# Substitutions in a nanobody against a Flavobacterium DUF4296 protein

The target is a DUF4296 domain-containing protein from Flavobacterium, possibly just one domain of it. Its site combines loops and helices, with both hydrophobic and charged side chains.

Target sequence: MKTIMSFLFVLVLSISSYAQEKNITPQNKLQADIKNGTVTLYVLSGIVSSATPADKGFLEKYNVKYHDFGCVIPENIDYYREYNLLVLQYLKKKFGTKWEKDVRKNILGSKEWKTKK

Starting nanobody: QVQLQESGGGLVQAGGSLRLSCAASGRTFSIRIMGWFRKAPGKEREFVAAINLRDGSSYYADSVKGRFAFSRDNAKNTVYLQMNSLKPEDTAVYYCVAFVFEDDDGDGKDVYEYWGQGTQVTVSS

Predicted structure:
């Protein structure tokens, strides 16, 4: 069940599909994903498949999973970049900086994150 | 670093055609994917078409399939978007994008997004 209580005007309920994600803000998606334990970093790896054992380690340490678009640019790339940046802010708030050595480098928005710091 | 320069936009009647160009300069050997996005007033920027430069495959948004065709000239580091059978809803600023995958001191690959400044396409009814 993906019932989501958002603090605010942005209650994200039962997000179970990509189409529903397109109708919510990145901030509301993150709030829902934190509650449901489904926080995700979106990756553009440039290859057909990039899943690795390291992905399981990141999930175990930080409760964050990856979604890799491979070599296919997502239709709403700005949405996923903004969401990823919010996830990175969340990780910094919750875990400090230790996750930075573990995170994949090919997440959407990685350059924007590095230049802000 | 990569710079992108779009051209070929303009005003055209519905049913007409335009050919957009995107010339890449700088460290172009690292580009793996090039594509086009568009932004219409009041709408989010949306995907139009892309090409994987490694294997040459291209793909399109459903709204443009059969009407738009991607091509490239590797010698000039230029990609083209041939836009046929244009409709008023194709009116937008069209942005070229390049995705670069470079090693960051051997630790892995960063993905860099380079965007052009955009070229206006206006389709009158």
């Amino acid at each position: 069940m993906k019932t989501i209580m958002s603090f605010l005007f942005v209650l994200v309920l039962s997000i179970s599909s990509y189409a529903q994600e397109k109708n919510i803000t990145p901030q509301n998606k993150l709030q829902a994903d934190i509650k449901n334990g489904t926080v995700t970093l979106y990756v553009l790896s440039g290859i057909v498949s990039s899943a690795t054992p390291a992905d399981k380690g990141f999930l175990e340490k930080y409760n964050v999973k990856y979604h890799d678009f491979g070599c296919v640019i997502p239709e709403n790339i700005d949405y996923y970049r903004e969401y990823n940046l919010l996830v990175l802010q969340y990780l910094k708030k919750k875990f400090g900086t230790k996750w930075e050595k573990d995170v994949r480098k090919n997440i959407l928005g990685s350059k924007e994150w590095k230049t802000k710091k | 670093q990569v710079q992108l320069q779009e051209s070929g936009g303009g005003l055209v009647q519905a049913g007409g055609s335009l050919r957009l160009s995107c010339a890449a300069s700088g460290r172009t050997f690292s580009i793996r994917i090039m594509g086009w996005f568009r932004k219409a007033p009041g709408k989010e920027r949306e995907f139009v078409a892309a090409i994987n430069l490694r294997d040459g495959s291209s793909y399109y948004a459903d709204s443009v399939k059969g009407r738009f065709a991607f091509s490239r000239d590797n010698a000039k580091n230029t990609v083209y978007l041939q836009m046929n059978s244009l409709k008023p809803e194709d009116t937008a600023v069209y942005y070229c994008v390049a995705f670069v995958f470079e090693d960051d001191d051997g630790d892995g690959k960063d993905v860099y997004e380079y965007w052009g400044q955009g070229t206006q396409v206006t389709v009158s009814s």

Numbering runs sequentially along each chain, without an antibody numbering scheme. All structures and binding outcomes here are computed, not measured. Each variant is built on and compared with the best design so far, initially the starting nanobody.

## Y59L and F101W

Q: If Y59L and F101W were adopted, would they be worth keeping?

A: No, predicted binding declines sharply. Binder Tyr59, in CDR2, hydrogen-bonds to the backbone of target Cys71 and Ile73 and rests against Val72. Binder Phe101, in CDR3, covers target Leu44, Ser45 and Gly46. The variant cannot be placed reliably. Leucine cannot make those hydrogen bonds and tryptophan may be too bulky, so either could be responsible.

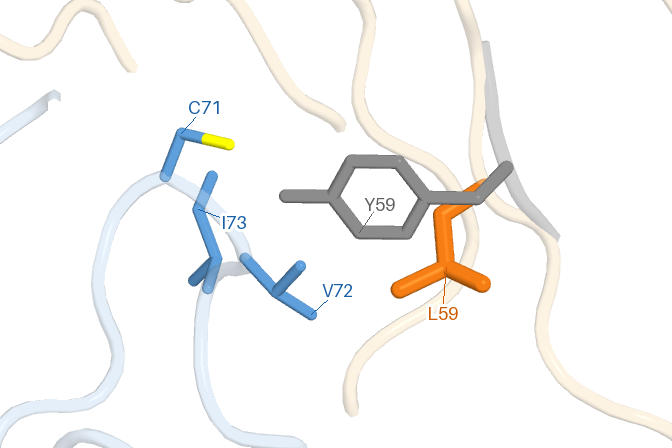
Y59L overlaid on the earlier pose near target Cys71, Val72 and Ile73, with the old side chain gray, the new one orange and target residues blue. Dashes in these pictures mark polar contacts in a single prediction; some don't hold up in repeat predictions, and the text doesn't count them.

## I33L and D110E

Q: True or false: I33L with D110E changes predicted binding very little.

A: False; it improves, and both are carried forward. In CDR1, binder Leu33 keeps isoleucine's contacts with target Cys71 and Ile73 and also reaches Leu44. In CDR3, Glu110 keeps aspartate's contact with target Lys105 and salt bridge to Lys114. Wider hydrophobic coverage may help, but neither substitution is tested alone.

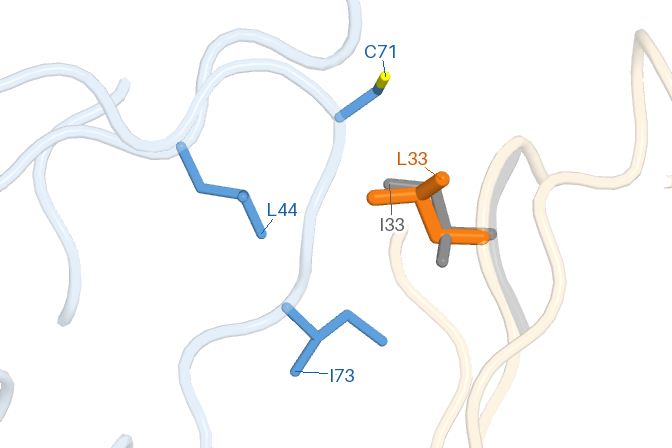
I33L beside target Leu44, Cys71 and Ile73.

## F99L

Q: I'm tempted to drop F99L. Would I miss a better binder?

A: No, drop it; predicted binding falls steeply. Binder Phe99, in CDR3, lies against the target's hydrophobic Leu44, Ile73 and Ile77. With leucine, no dependable binding arrangement emerges, suggesting that shape matters here as well as hydrophobicity.

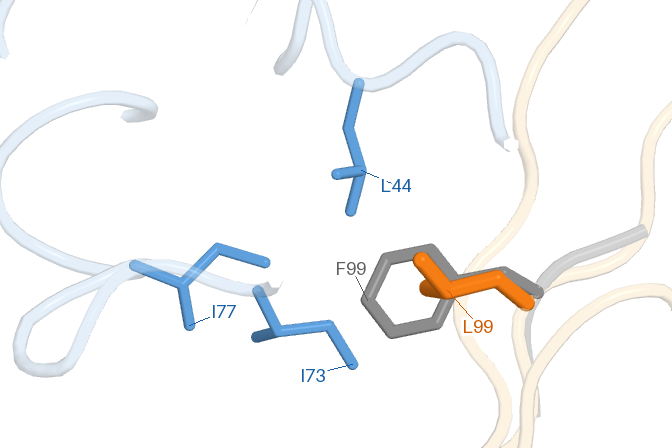
F99L near target Leu44, Ile73 and Ile77.

## L33V and V111T

Q: Does L33V with V111T help or hurt?

A: It hurts predicted binding badly, leaving the complex uncertain. Valine may be too short to replace binder Leu33 against target Leu44, Cys71 and Ile73. Threonine adds polarity in CDR3, where binder Val111 meets target Asn106. Their effects cannot be separated.

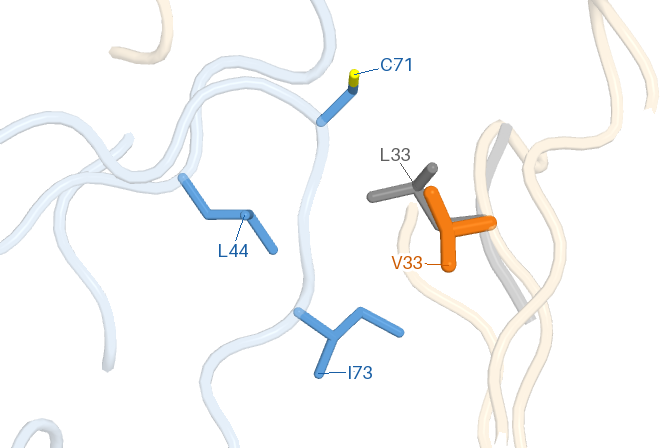
L33V overlaid on the earlier pose near target Leu44, Cys71 and Ile73.

## E113R

Q: Would E113R be worth keeping if adopted?

A: No, predicted binding is far worse. Binder Glu113, in CDR3, forms a salt bridge with target Arg81, despite the like charge of target Glu112 nearby. Arginine yields no credible placement, plausibly because attraction to Arg81 becomes repulsion.

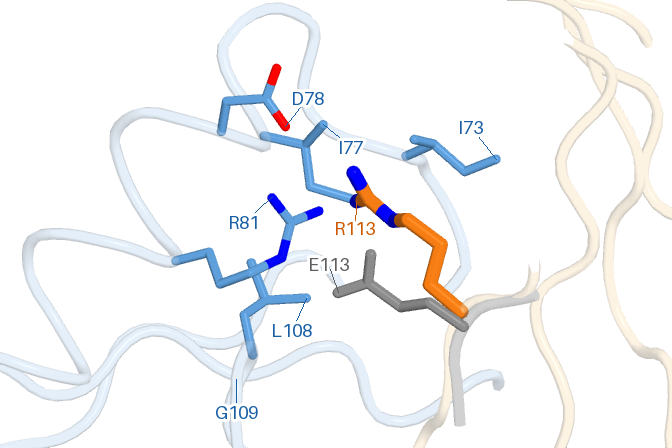
E113R overlaid on the earlier pose near target Ile77, Asp78 and Arg81.

## L33G and K109S

Q: True or false: L33G with K109S has little predicted effect on binding.

A: False; it deteriorates greatly, and the model finds no convincing complex. Glycine removes the binder side chain that meets target Leu44, Cys71 and Ile73. Binder Lys109, in CDR3, only grazes target Lys105 and Asn106, making L33G the likelier, though unproven, cause.

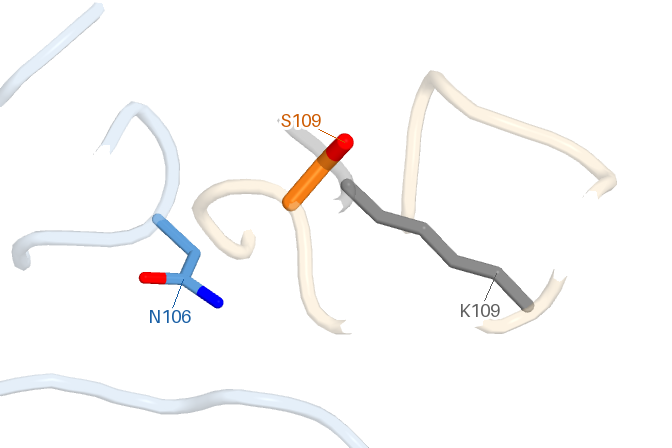
K109S overlaid on the earlier pose near target Asn106.

## E110D and E113Q

Q: Would dropping E110D with E113Q mean missing a better binder?

A: No; predicted binding declines. The nanobody shifts, and its Asp110 pairs with target Arg81, whereas Glu110 pairs with Lys114. Neutral Gln113 trades the Arg81 salt bridge for hydrogen bonds to the target backbone at Pro74, Glu75 and Ile77. Binder Arg45 switches from target Asp78 to Glu75, and binder Leu33 loses target Cys71. The new contacts apparently fail to compensate.

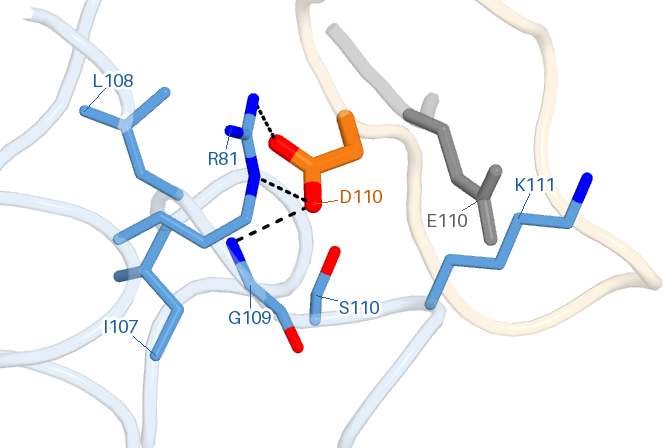
E110D near target Arg81, Gly109 and Lys111, with the old binder overlaid on the new pose.

## Y59R

Q: Does Y59R help or hurt?

A: It helps predicted binding and is carried forward. Binder Arg59 keeps tyrosine's hydrogen bond to the target Ile73 backbone, gives up the Val72 contact and adds a salt bridge to target Glu75. A long, positive hydrogen-bond donor seems well suited to backbone next to an acid.

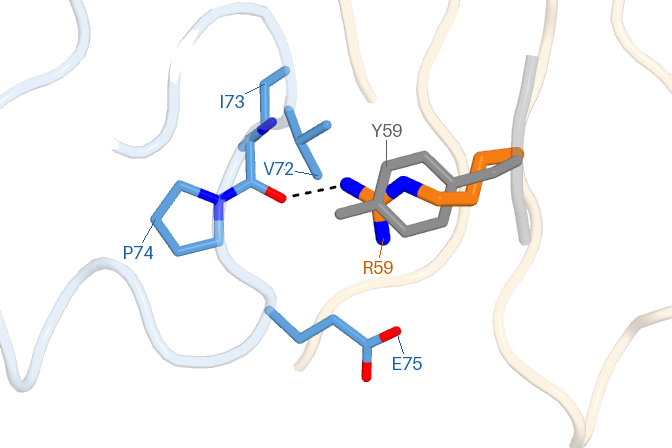
Y59R beside target Val72, Ile73, Pro74 and Glu75.

## R59S

Q: If R59S were adopted, would it earn its place?

A: No, predicted binding declines. Binder Ser59 makes no consistent contact with the target. It is probably too short to replace arginine's links to target Ile73 and Glu75.

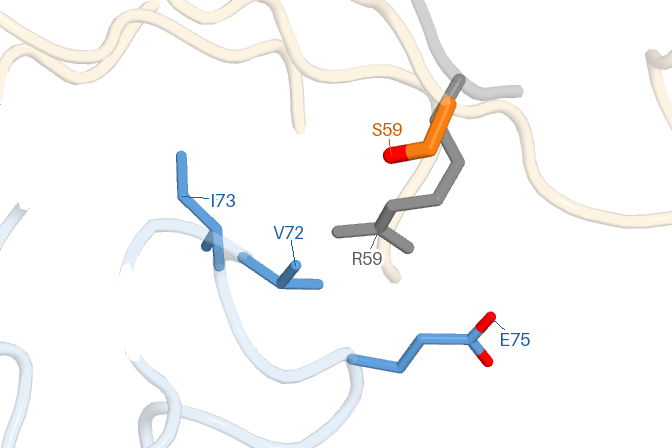
R59S near target Val72, Ile73 and Glu75.

## V111K

Q: True or false: V111K leaves predicted binding about the same.

A: False; it deteriorates sharply. Binder Val111 sits against target Asn106, and the lysine variant has no trustworthy placement. A long, positive side chain may crowd this loop or be repelled by target Lys105.

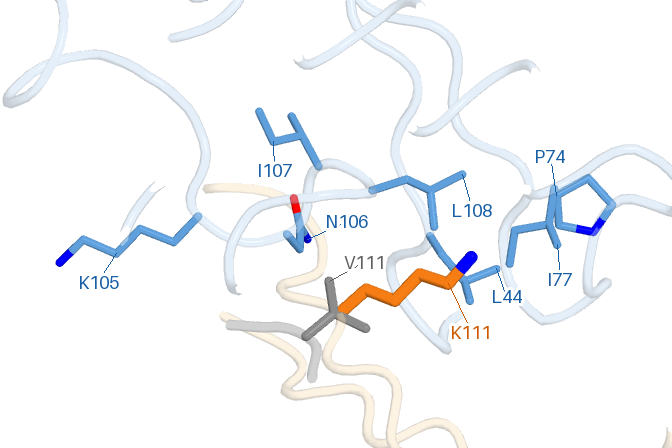
V111K overlaid on the earlier pose near target Leu44, Lys105, Asn106 and Leu108.

## R59F

Q: I'm inclined to skip R59F. Would I miss a better binder?

A: No, predicted binding is much worse. Binder Phe59 touches target Val72 and framework Phe47 gains target Ile73, but arginine's hydrogen bond and salt bridge vanish. Phenylalanine is tyrosine without its hydroxyl, which suggests that a polar tip matters more here than a ring.

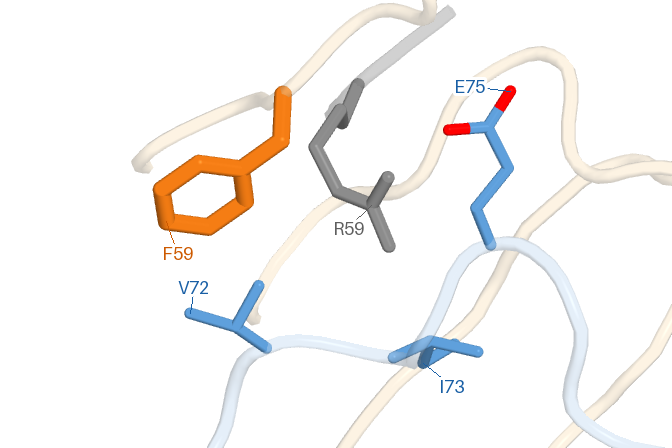
R59F near target Val72, Ile73 and Glu75.

## M34I and V111D

Q: Does M34I with V111D help or hurt?

A: It hurts predicted binding. Binder position 34, in CDR1, only brushes target Ile73 either way. Binder Asp111 leaves valine's partner, target Asn106, to touch target Lys111 and form a salt bridge with Lys114. Meanwhile binder Glu110 loses its own Lys114 bridge and its Lys105 contact. The new bridge thus seems merely a trade, though M34I may also contribute.

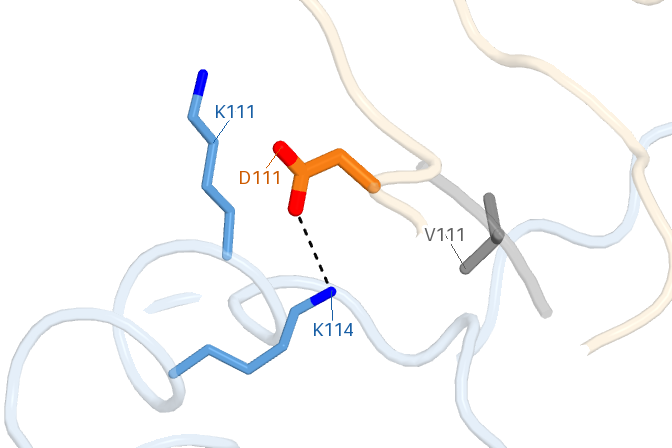
V111D near target Lys111 and Lys114, with the old binder overlaid on the new pose.

## F101L

Q: Would F101L be worth keeping if adopted?

A: No, predicted binding weakens. Binder Phe101 lies against target Leu44, Ser45 and Gly46, which leucine hardly reaches. A broad, flat ring probably covers these mostly small loop residues better.

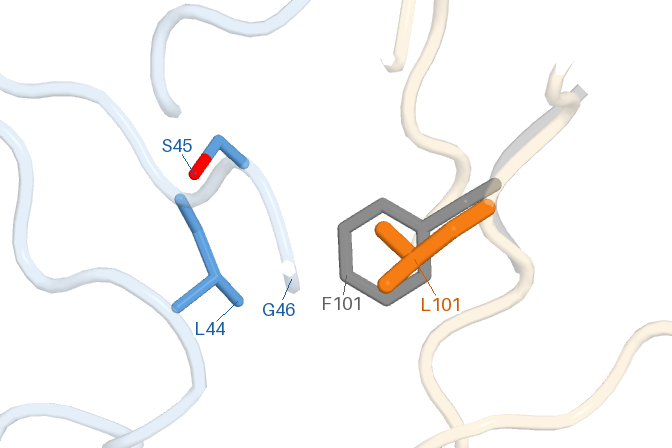
F101L near target Leu44, Ser45 and Gly46.

## R59E

Q: True or false: R59E changes predicted binding very little.

A: False; it falls steeply. Binder Glu59 loses arginine's bonds to target Ile73 and Glu75 and finds no lasting partner. Repulsion from Glu75 may add to the loss.

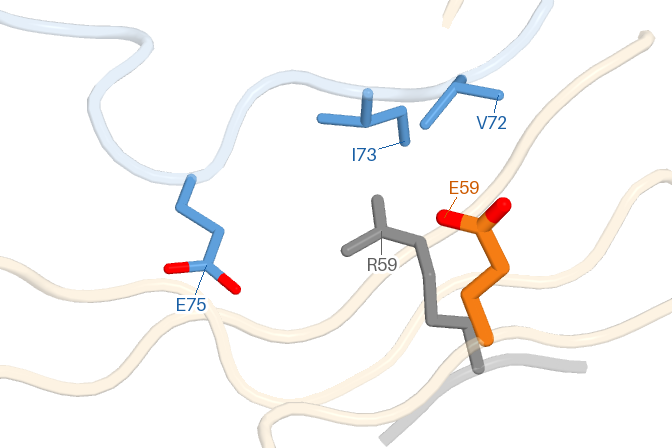
R59E near target Val72, Ile73 and Glu75.

## M34F and R59D

Q: I'm tempted to leave out M34F with R59D. Would I miss a better binder?

A: No, predicted binding declines. Binder Asp59 loses both of arginine's bonds and just skims target Val72. Binder Phe34, like methionine, scarcely meets target Ile73, while binder Phe47 gains contact with it. The contacts do not explain why this pair fares less badly than R59E.

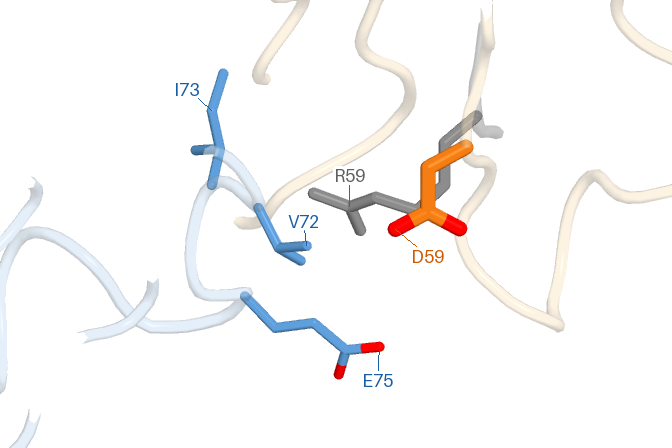
R59D near target Val72, Ile73 and Glu75.

## F99I and Y112A

Q: Does F99I with Y112A help or hurt?

A: It helps predicted binding, and both are carried forward. Binder Ile99 keeps target Leu44 and Ile73 but loses Ile77. In CDR3, binder Tyr112 only grazes target Lys114, whereas Ala112 nestles against target Lys111. Binder Glu110 gains a hydrogen bond to target Ser110 and closer contact with Lys114, and binder Val111 reaches target Leu44.

Smaller side chains may let CDR3 settle closer, but neither substitution can be credited alone. Why isoleucine is tolerated when F99L is not remains unclear, since the surrounding sequence also differs.

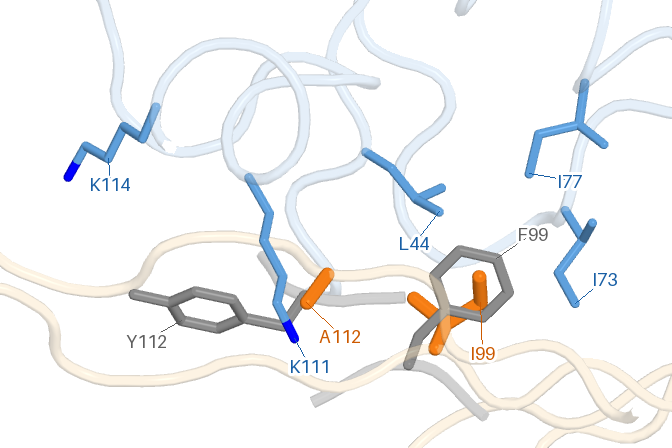
F99I and Y112A among target Leu44, Ile73, Ile77, Lys111 and Lys114.

## V111W and E113L

Q: If V111W and E113L were adopted, would they be worth keeping?

A: No, predicted binding drops greatly, with no reliable complex. Tryptophan may overfill binder Val111's place against target Leu44 and Asn106. Leucine might preserve binder Glu113's contact with target Ile77, but cannot form its salt bridge to Arg81. Either could account for the loss.

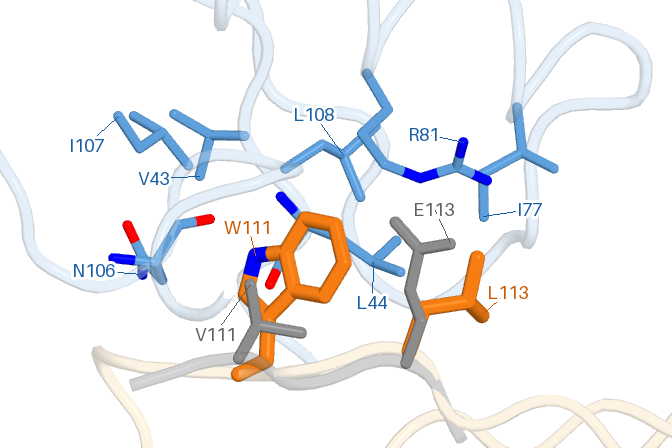
V111W and E113L overlaid on the earlier pose near target Leu44, Ile77, Arg81 and Asn106.

## The final design

The best design overall carries I33L, Y59R, F99I, D110E and Y112A. It is predicted to bind far better than the start, with a confidently modelled interface.

Final sequence: QVQLQESGGGLVQAGGSLRLSCAASGRTFSIRLMGWFRKAPGKEREFVAAINLRDGSSRYADSVKGRFAFSRDNAKNTVYLQMNSLKPEDTAVYYCVAIVFEDDDGDGKEVAEYWGQGTQVTVSS

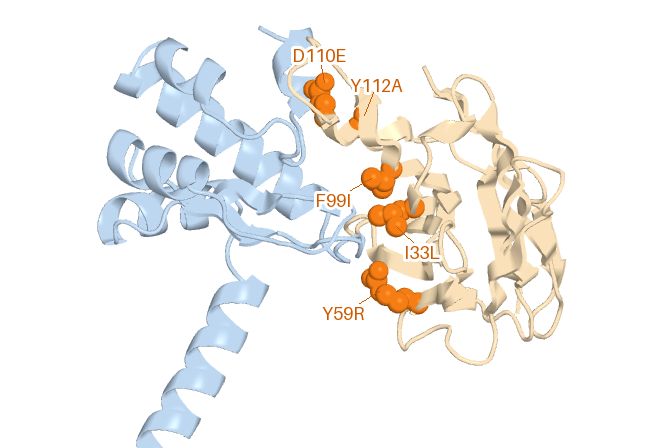
The whole final complex, with the target pale blue, the binder pale orange and side chains that differ from the start as orange spheres.

## What this target wants

The predictions favor well-fitted hydrophobic side chains over target Leu44, Cys71, Ile73 and Ile77. Binder Leu33 and Ile99 supply these, alongside the untested framework residues Phe37 and Trp115. Binder Phe101 suits the target's Leu44 to Gly46 loop, and compact Val111 fits against target Leu44 and Asn106. Alanine at binder position 112 is favored in combination with Ile99.

Around this patch, the predictions favor acids at binder positions 110 and 113, facing target Lys114 and Arg81, while framework Arg45 pairs with target Asp78. Binder position 59 prefers a long hydrogen-bond donor for the target Ile73 backbone, with arginine the best tried. Its Glu75 salt bridge is absent from the final model, so that pairing is less certain.

The predictions argue against short, acidic or purely hydrophobic residues at binder position 59, leucine at 99 or 101, lysine at 111 and arginine at 113. Shrinking position 33, putting threonine, aspartate or tryptophan at 111, and neutralizing 113 also look unfavorable, though these appear only in paired substitutions.